# Side-chain changes in a minibinder against an Rrf2 family protein

The target was an Rrf2 family protein from Lactobacillaceae.

Target sequence: MKYSLQFSDALHILVYLKMFEENEGITSQQIADSVNTNPTRIRRIMGKLKKAGLICSRSGVANPSLAKSVDEITFLSVYQALDEPQRVIPIDENTNPECPVGRNIKRALAIEYDQLDQVVKQQLAKMTLADLMAKL

Starting binder sequence: SEREARMLDEAASKFKRRARARGSVSSEDRLKIRTLARLAIRVAAAEIGEEVEIEEENEEDLLDSLEDYIKRVPNSEVRSRLSRALRALREMIQ

Structure prediction before any mutation:
């Protein structure tokens, strides 16, 4: 799995939107400046968050807003909103299929790593945007 | 920076006005009061040139700490903006 900084940036966007929700004119450029990235990348991430029902925008409202309370937005919900691979530790997909070990190792590792992935999901489900805000 | 202080001033002032229009301060609002106070302390500390570990946990202690930091900020615009933010947040918890 490649976790890009997308998960970190998504959480950053959500906190930014909450903290400055009363301010006027929150633009993708302003958020991009805070994250230290370009506004096209911010809009892409926000599109995923909107599709997942974590943010919404309404006609006549200047800023996008959180669609749920900060206690209801779990780290797991944010992680699942992103098009990231779901595996914490990546498995080499290019092993030699003409070796009995090489053609079977991927499946065996997936069985072992599924256990780890479940523990990670369980922990992410307990962590909320409110928890993150409390640590700023 | 002066920009950060202006952003926090605007956020705190408008947050207070919205909370007063609703007539109540929820637990989520109290979390936001604490979070704004923490961010304001960090802006003030950066102006002073200090690193800070914020150990205060409740609104009153955080806002008292913020006041102490503001008094030491050399930049008058930052000091003025953070003072307005402090006042707005204190008025919400009274």
């Amino acid at each position: 799995m490649k976790y890009s900084l997308q998960f970190s940036d998504a959480l950053h966007i959500l906190v930014y939107l909450k903290m400055f929700e009363e301010n006027e004119g929150i633009t993708s450029q302003q958020i991009a400046d805070s994250v230290n990235t370009n506004p096209t990348r911010i809009r892409r991430i926000m599109g995923k968050l909107k599709k997942a029902g974590l943010i919404c925008s309404r006609s006549g409202v200047a800023n996008p807003s959180l669609a749920k309370s900060v206690d209801e937005i779990t780290f797991l919900s944010v992680y699942q909103a992103l098009d990231e691979p779901q595996r914490v530790i990546p498995i080499d997909e290019n092993t030699n299929p003409e070796c009995p070990v090489g053609r079977n190792i991927k499946r065996a590792l997936a069985i072992e790593y599924d256990q780890l992935d479940q523990v990670v999901k369980q922990q992410l489900a307990k962590m909320t945007l409110a928890d993150l805000m409390a640590k700023l | 920076s002066e920009r950060e202080a202006r952003m926090l001033d605007e956020a705190a002032s408008k947050f207070k006005r919205r909370a007063r229009a609703r007539g109540s301060v929820s637990s989520e609002d109290r979390l936001k009061i604490r979070t704004l106070a923490r961010l304001a302390i960090r802006v003030a500390a950066a102006e002073i040139g200090e690193e800070v570990e914020i150990e205060e946990e409740n609104e009153e202690d955080l806002l008292d700490s913020l006041e102490d930091y503001i008094k030491r900020v050399p930049n008058s615009e930052v000091r003025s903006r953070l003072s307005r933010a402090l006042r707005a947040l204190r008025e919400m918890i009274q």

All structures and shifts in binding were predicted computationally, and none was confirmed by experiment.

Variant 1. According to the model, L8Q likely diminished binding relative to the starting design. Leu8, on binder helix 1, had only grazed target Phe20, and Gln8 made no lasting contact. The salt bridge from binder Arg18 to target Glu22 also disappeared. A polar amide may have been a poorer neighbour for the aromatic ring than leucine was. The starting sequence remained the working design.

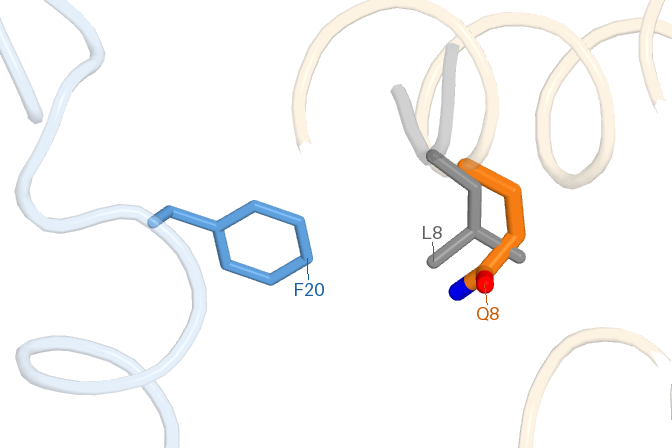
Binder change L8Q beside target Phe20, with the old side chain in gray, the new one in orange and the target in blue. Throughout, dashed lines are the polar contacts of just the one model drawn; the text follows the consensus of the predictions, so the two can differ.

Variant 2. With A11P in place, the binder was predicted to roughly match the working design. Ala11, on helix 1, had rested against target Phe20 and formed a backbone hydrogen bond to target Asn23. Proline kept only the Phe20 contact, and binder Glu10 also lost touch with Asn23. Proline usually strains a helix, but its compact, nonpolar ring appeared to be tolerated here. The change was not kept.

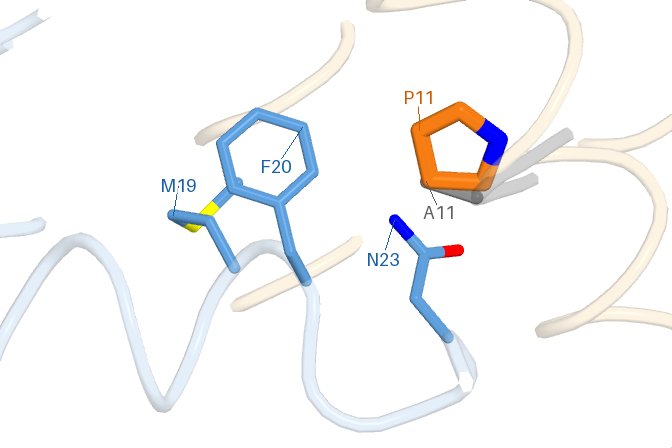
Binder change A11P with target Met19, Phe20 and Asn23.

Variant 3. L36F was evaluated, and the predicted verdict was a gain. Both side chains at this helix 2 position lay against target Met19. Binder Lys32 gained contact with target Lys18, and binder Arg38 added a hydrogen bond to the backbone of target Ala134, while binder Glu10 lost contact with target Asn23. Aromatic rings pair well with methionine sulfur, which may have helped seat the helix. This variant became the working design.

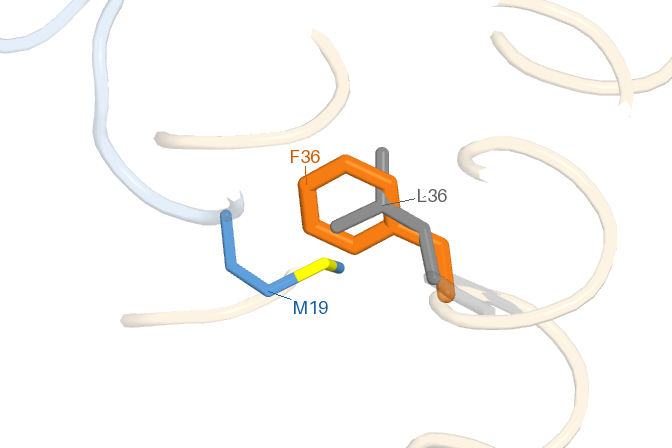
Binder change L36F beside target Met19.

Variant 4. The complex between the target and the A11L variant was modelled as less tight than that of the working design. Leu11 touched target Phe20 as alanine had, and binder Lys14 gained a hydrogen bond to target Asn23. These contacts did not explain the loss, although the branched side chain may have been too bulky for the site. Ala11 was retained.

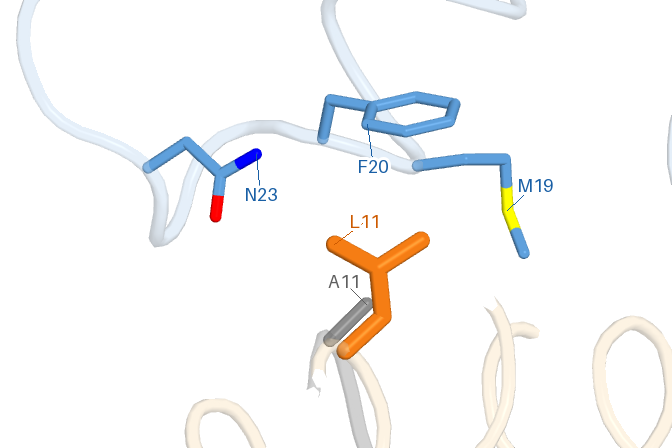
Binder change A11L with target Met19, Phe20 and Asn23.

Variant 5. In this binder, Y69W boosted predicted binding. Position 69 lay on helix 3, where neither tyrosine nor tryptophan made a persistent contact with the target, so the interface offered no explanation. The larger ring might have acted indirectly through the binder's own fold. The change was carried forward alongside L36F.

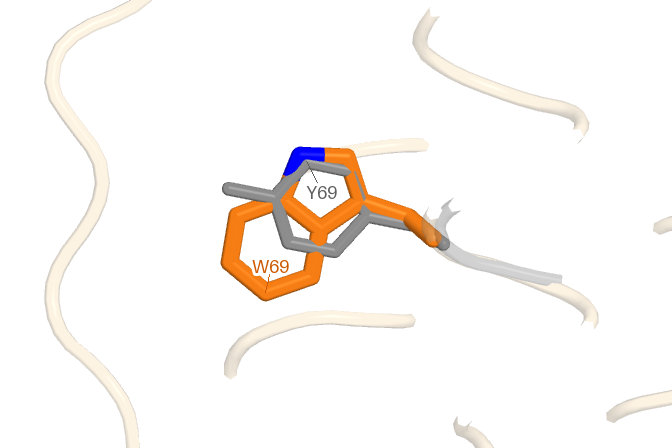
Binder change Y69W, with no target residue close enough to be drawn.

Variant 6. R38I merited attention because it severely impaired computed binding. Arg38, on helix 2, had lain against the target's last residue, Leu136, and hydrogen-bonded to the backbones of Ala134 and Leu136. Isoleucine, whose side chain cannot donate such bonds, merely brushed both. Binder Thr35 also lost its hold on target Met133 and Leu136. A new bond from binder Arg42 to the Leu136 backbone apparently did not compensate, and Arg38 stayed.

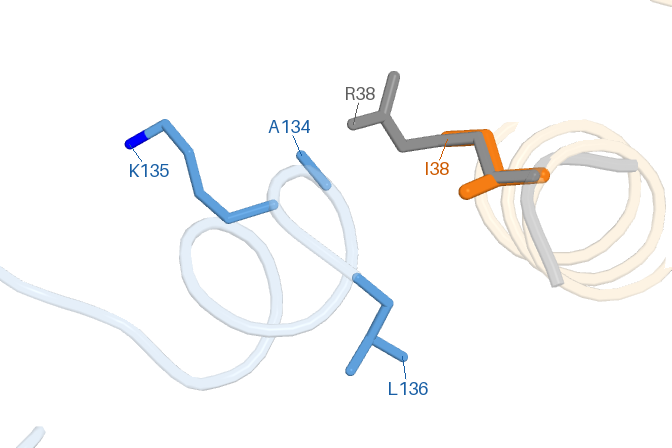
Binder change R38I with target Ala134, Lys135 and Leu136.

Variant 7. The model indicated that K14E likely diminished binding by a wide margin. Lys14, on helix 1, had contacted Glu22 and Asn23 in a target loop, whereas Glu14 touched only Glu22. The change placed a carboxylate beside a loop already bearing Glu21, Glu22 and Glu24, making charge repulsion a plausible cause. It was discarded.

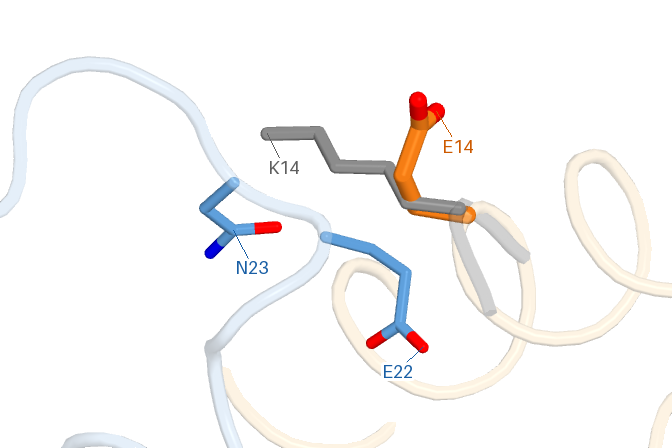
Binder change K14E with target Glu22 and Asn23.

Variant 8. With L39K in place, the binder fell far short of the working design in predicted binding. Leu39, on helix 2, had lightly touched target Met19 and Leu136, and lysine engaged neither steadily. Binder Arg38 lost its hydrogen bond to Leu136, binder Arg42 lost contact with the same residue, and binder Lys32 no longer rested on target Lys18. A charge near two hydrophobic side chains probably unsettled the surrounding interface. Leu39 was kept.

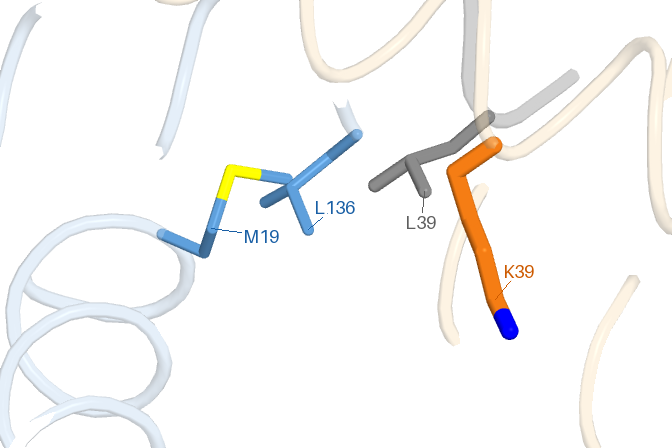
Binder change L39K with target Met19 and Leu136.

Variant 9. For A11K, the computed verdict was a loss. Lys11 kept alanine's contact with target Phe20 and also reached target Asn23. Binder Phe36 gained contact with Phe20, but binder Lys14 lost Asn23, and binder Glu28 exchanged its packing against target Lys18 for target Ser69. Taken with A11L and A11P, this suggested that position 11 suited compact residues better than long ones. The working design was unchanged.

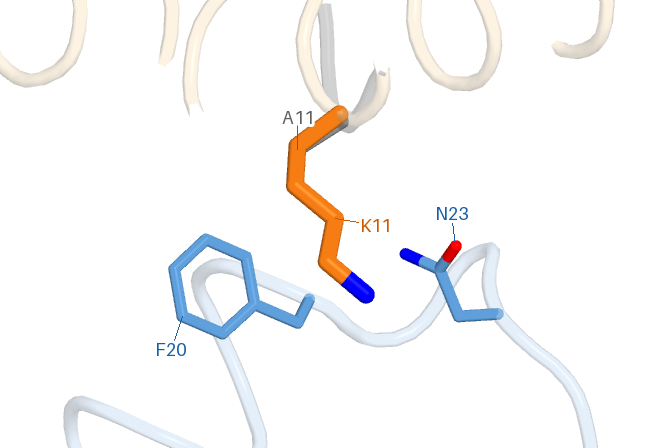
Binder change A11K with target Phe20 and Asn23.

Variant 10. The F36L variant was predicted to bind the target less tightly than the working design did. This change restored the original leucine while leaving binder Trp69 in place. Leu36 still met target Met19, but contacts were lost between binder Lys32 and target Lys18, and between binder Lys14 and target Asn23. The reversal supported the inference that the ring helped position its neighbours, and Phe36 remained.

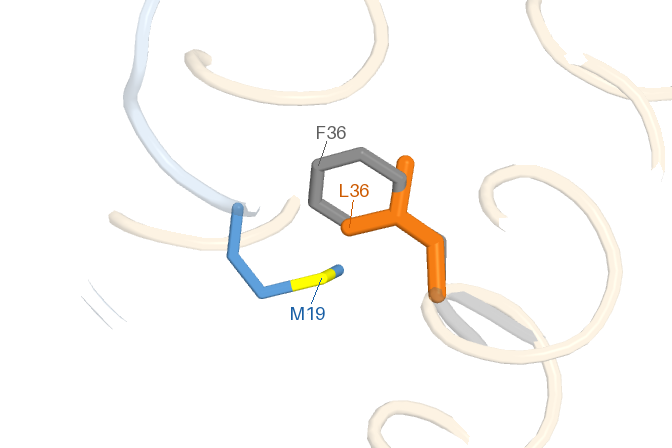
Binder change F36L beside target Met19.

Variant 11. In this binder, E28R sharply reduced modelled binding. Glu28, on helix 2, had formed a salt bridge with target Lys18, accepted a hydrogen bond from the backbone of target Val70 and packed against both. Arg28 instead hydrogen-bonded to target Ser69 and paired with target Asp71. The new salt bridge appeared a poor substitute, perhaps because it brought a positive charge near Lys18. The change was rejected.

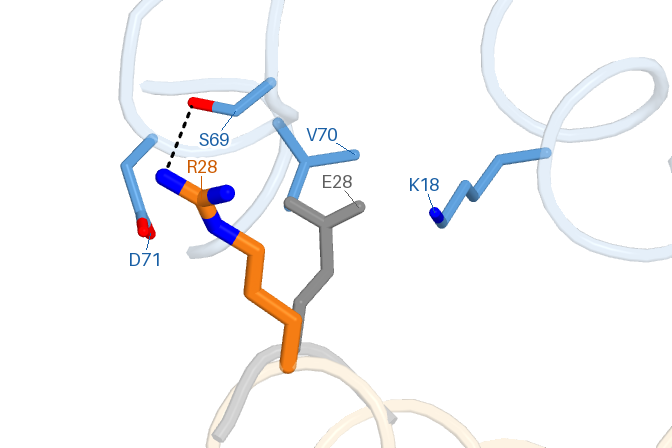
Binder change E28R with target Lys18, Ser69, Val70 and Asp71.

Variant 12. With E28K in place, the binder was expected to underperform the working design by a large margin. Lys28 gave up all of glutamate's interactions with target Lys18 and Val70 and formed only a hydrogen bond to target Ser69. The similar results for lysine and arginine pointed to charge reversal as the shared problem. Glu28 was retained.

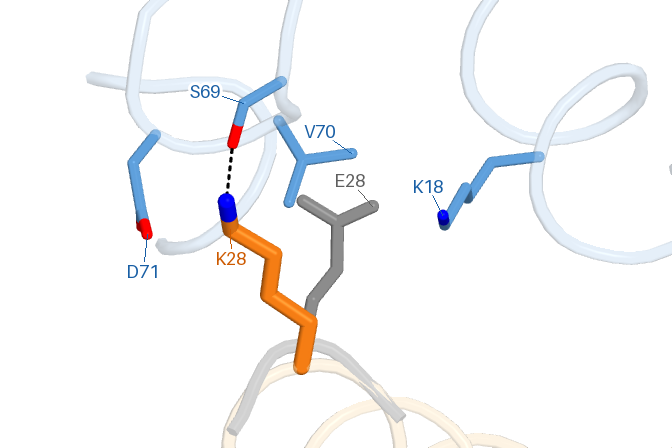
Binder change E28K with target Lys18, Ser69, Val70 and Asp71.

Variant 13. Evaluation of E28W returned a predicted loss. Trp28 lay against target Val70, Asp71 and Ala130 but lacked glutamate's salt bridge and backbone hydrogen bond. Binder Lys32 also stopped packing against target Lys18. The penalty was milder than for the positive residues, consistent with a neutral ring forfeiting the attraction to Lys18 without adding repulsion. The variant was set aside.

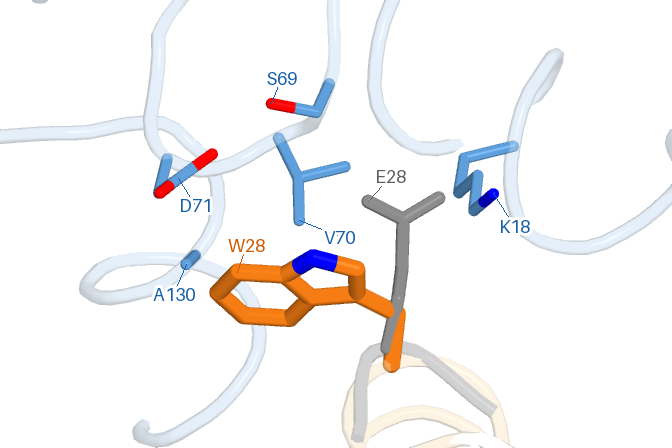
Binder change E28W with target Lys18, Ser69, Val70, Asp71 and Ala130.

Variant 14. The complex between the target and the E28D variant was computed to be weaker than that of the working design. Asp28 preserved the salt bridge to target Lys18, but lost the packing against Lys18 and Val70 and the bond to the Val70 backbone. Charge alone therefore seemed insufficient, and glutamate's extra methylene probably supplied the reach to engage both partners. Glu28 again stayed.

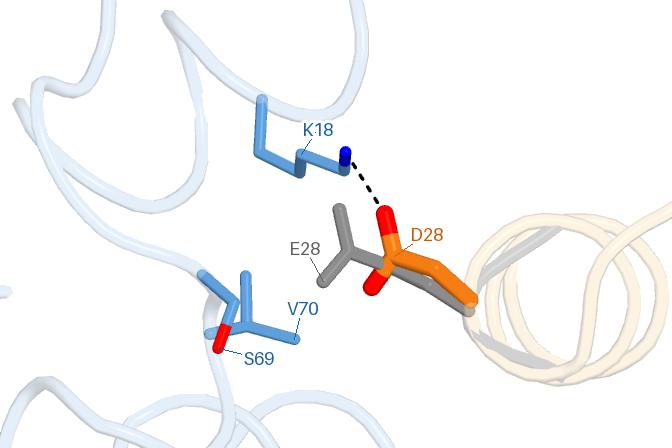
Binder change E28D with target Lys18, Ser69 and Val70.

Variant 15. In this binder, F36E greatly reduced predicted binding. Glu36 still touched target Met19, but binder Lys32 lost its packing against target Lys18, and binder Lys14 traded packing against target Asn23 for a hydrogen bond. The loss exceeded that seen with leucine, plausibly because a carboxylate is costly to strip of water beside a nonpolar methionine. Phe36 was kept.

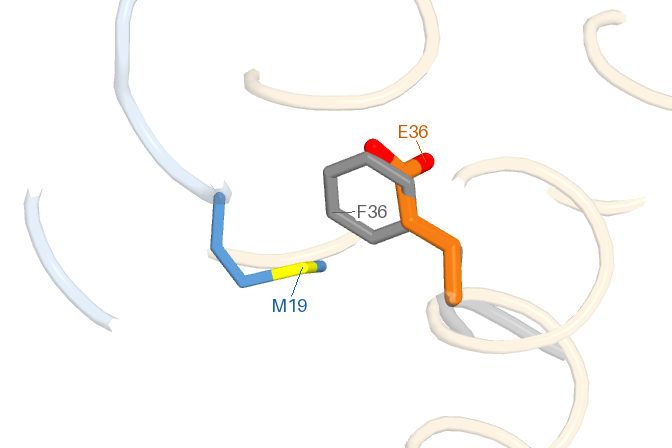
Binder change F36E beside target Met19.

Variant 16. K32Y deserved a look because it impaired modelled binding. Lys32, on helix 2, had formed salt bridges with target Glu21 and Glu22 and a hydrogen bond to the backbone of target Lys18. Tyrosine still lay against target Lys18 and Met19, but bonded to the Met19 backbone instead and could form no salt bridge. Binder Met7 and Leu8 gained target contacts, while binder Lys14, Phe15 and Glu28 lost some. The missing charge likely outweighed the gains, and the change was dropped.

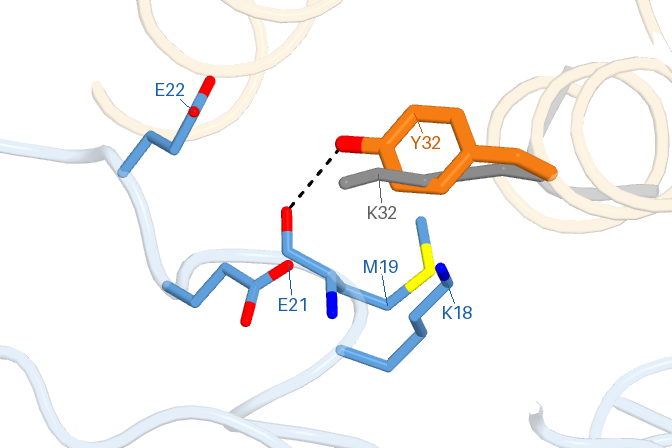
Binder change K32Y with target Lys18, Met19, Glu21 and Glu22.

Variant 17. By the model's account, L31F likely weakened binding severely. Leu31, on helix 2, had fitted against Ala130, Met133 and Ala134 of a target helix, and phenylalanine lost Ala134. Binder Glu28 also parted from target Val70, and binder Thr35 lost its hydrogen bond to the Met133 backbone. The rigid ring may have been too large for the site, displacing residues on either side. Leu31 remained.

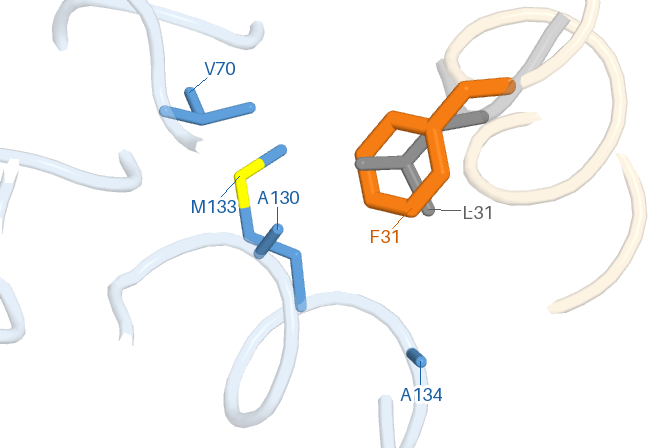
Binder change L31F with target Val70, Ala130, Met133 and Ala134.

Variant 18. With L39A in place, the binder trailed the working design in predicted binding. Alanine lost leucine's glancing contacts with target Met19 and Leu136, and binder Lys32 ceased to rest on target Lys18. The loss was smaller than with L39K, suggesting that hydrophobic bulk was useful here and that removing it cost less than introducing a charge. The change was not adopted.

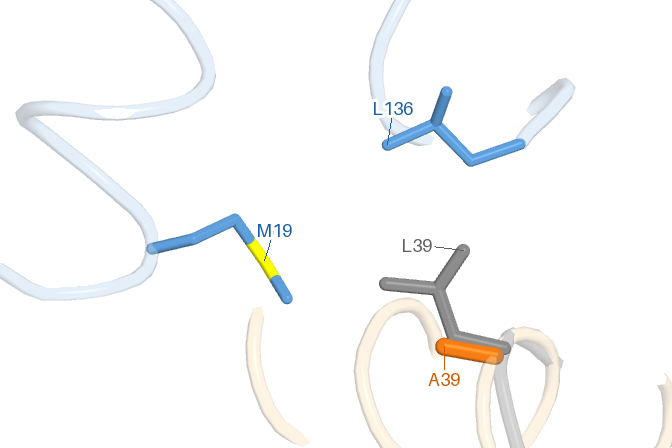
Binder change L39A with target Met19 and Leu136.

Variant 19. R18Q was assessed, and the predicted verdict was a loss. Arginine and glutamine at this helix 1 position both lay against target Glu22, so the contacts alone did not account for the result. The neutral amide may have given up a longer-range attraction to the target's acidic loop. Arg18 was retained.

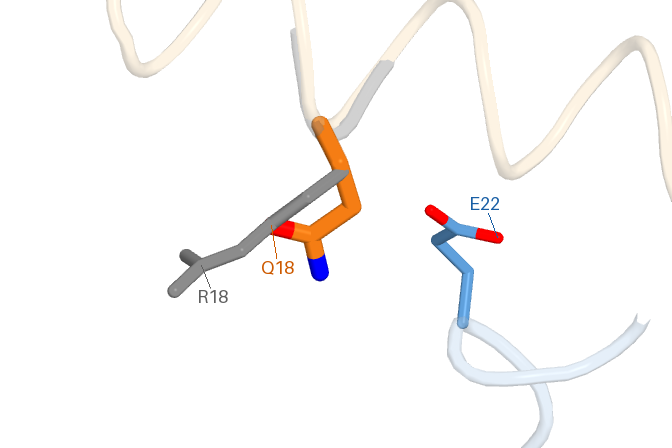
Binder change R18Q beside target Glu22.

The best design overall was variant 5, which carried L36F and Y69W. It was predicted to bind better than the starting design, and its interface was modelled with confidence.

Final binder sequence: SEREARMLDEAASKFKRRARARGSVSSEDRLKIRTFARLAIRVAAAEIGEEVEIEEENEEDLLDSLEDWIKRVPNSEVRSRLSRALRALREMIQ

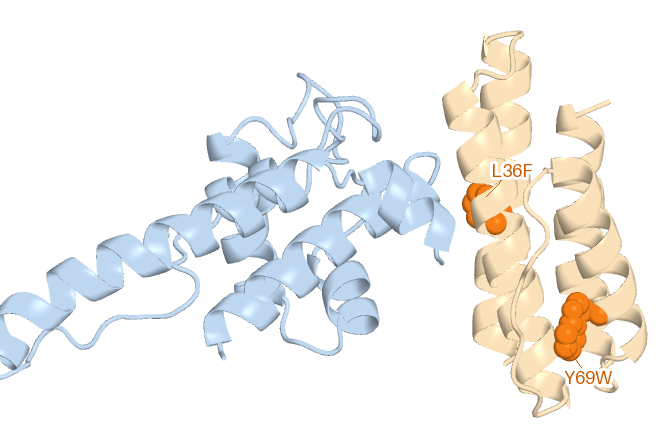
The final complex, with the target in pale blue, the binder in pale orange and the changed binder side chains, Phe36 and Trp69, as orange spheres.

The predictions favored an interface carried mainly by binder helix 2, with a hydrophobic centre. Phenylalanine was preferred at position 36, against target Met19, and leucine at position 31, against target Ala130, Met133 and Ala134. Binder Leu39 mattered despite its light contacts. Charged anchors surrounded this centre: binder Glu28 for target Lys18 and the Val70 backbone, binder Lys32 for target Glu21 and Glu22, and binder Arg38 for the backbone at the end of the target chain. Binder Thr35 hydrogen-bonded to the backbone of target Met133 but was never varied.

On binder helix 1, the predictions favored leucine at position 8 and a compact residue at position 11, both near target Phe20, with positive side chains at positions 14 and 18 facing the acidic loop. Away from the interface, tryptophan was preferred to tyrosine at position 69 for reasons that remained unclear. The changes most to be avoided, judged by predicted binding, were charge reversal at binder positions 14 or 28, a charged residue at 36 or 39, an aromatic ring at 31, and loss of the hydrogen-bonding arginine at 38.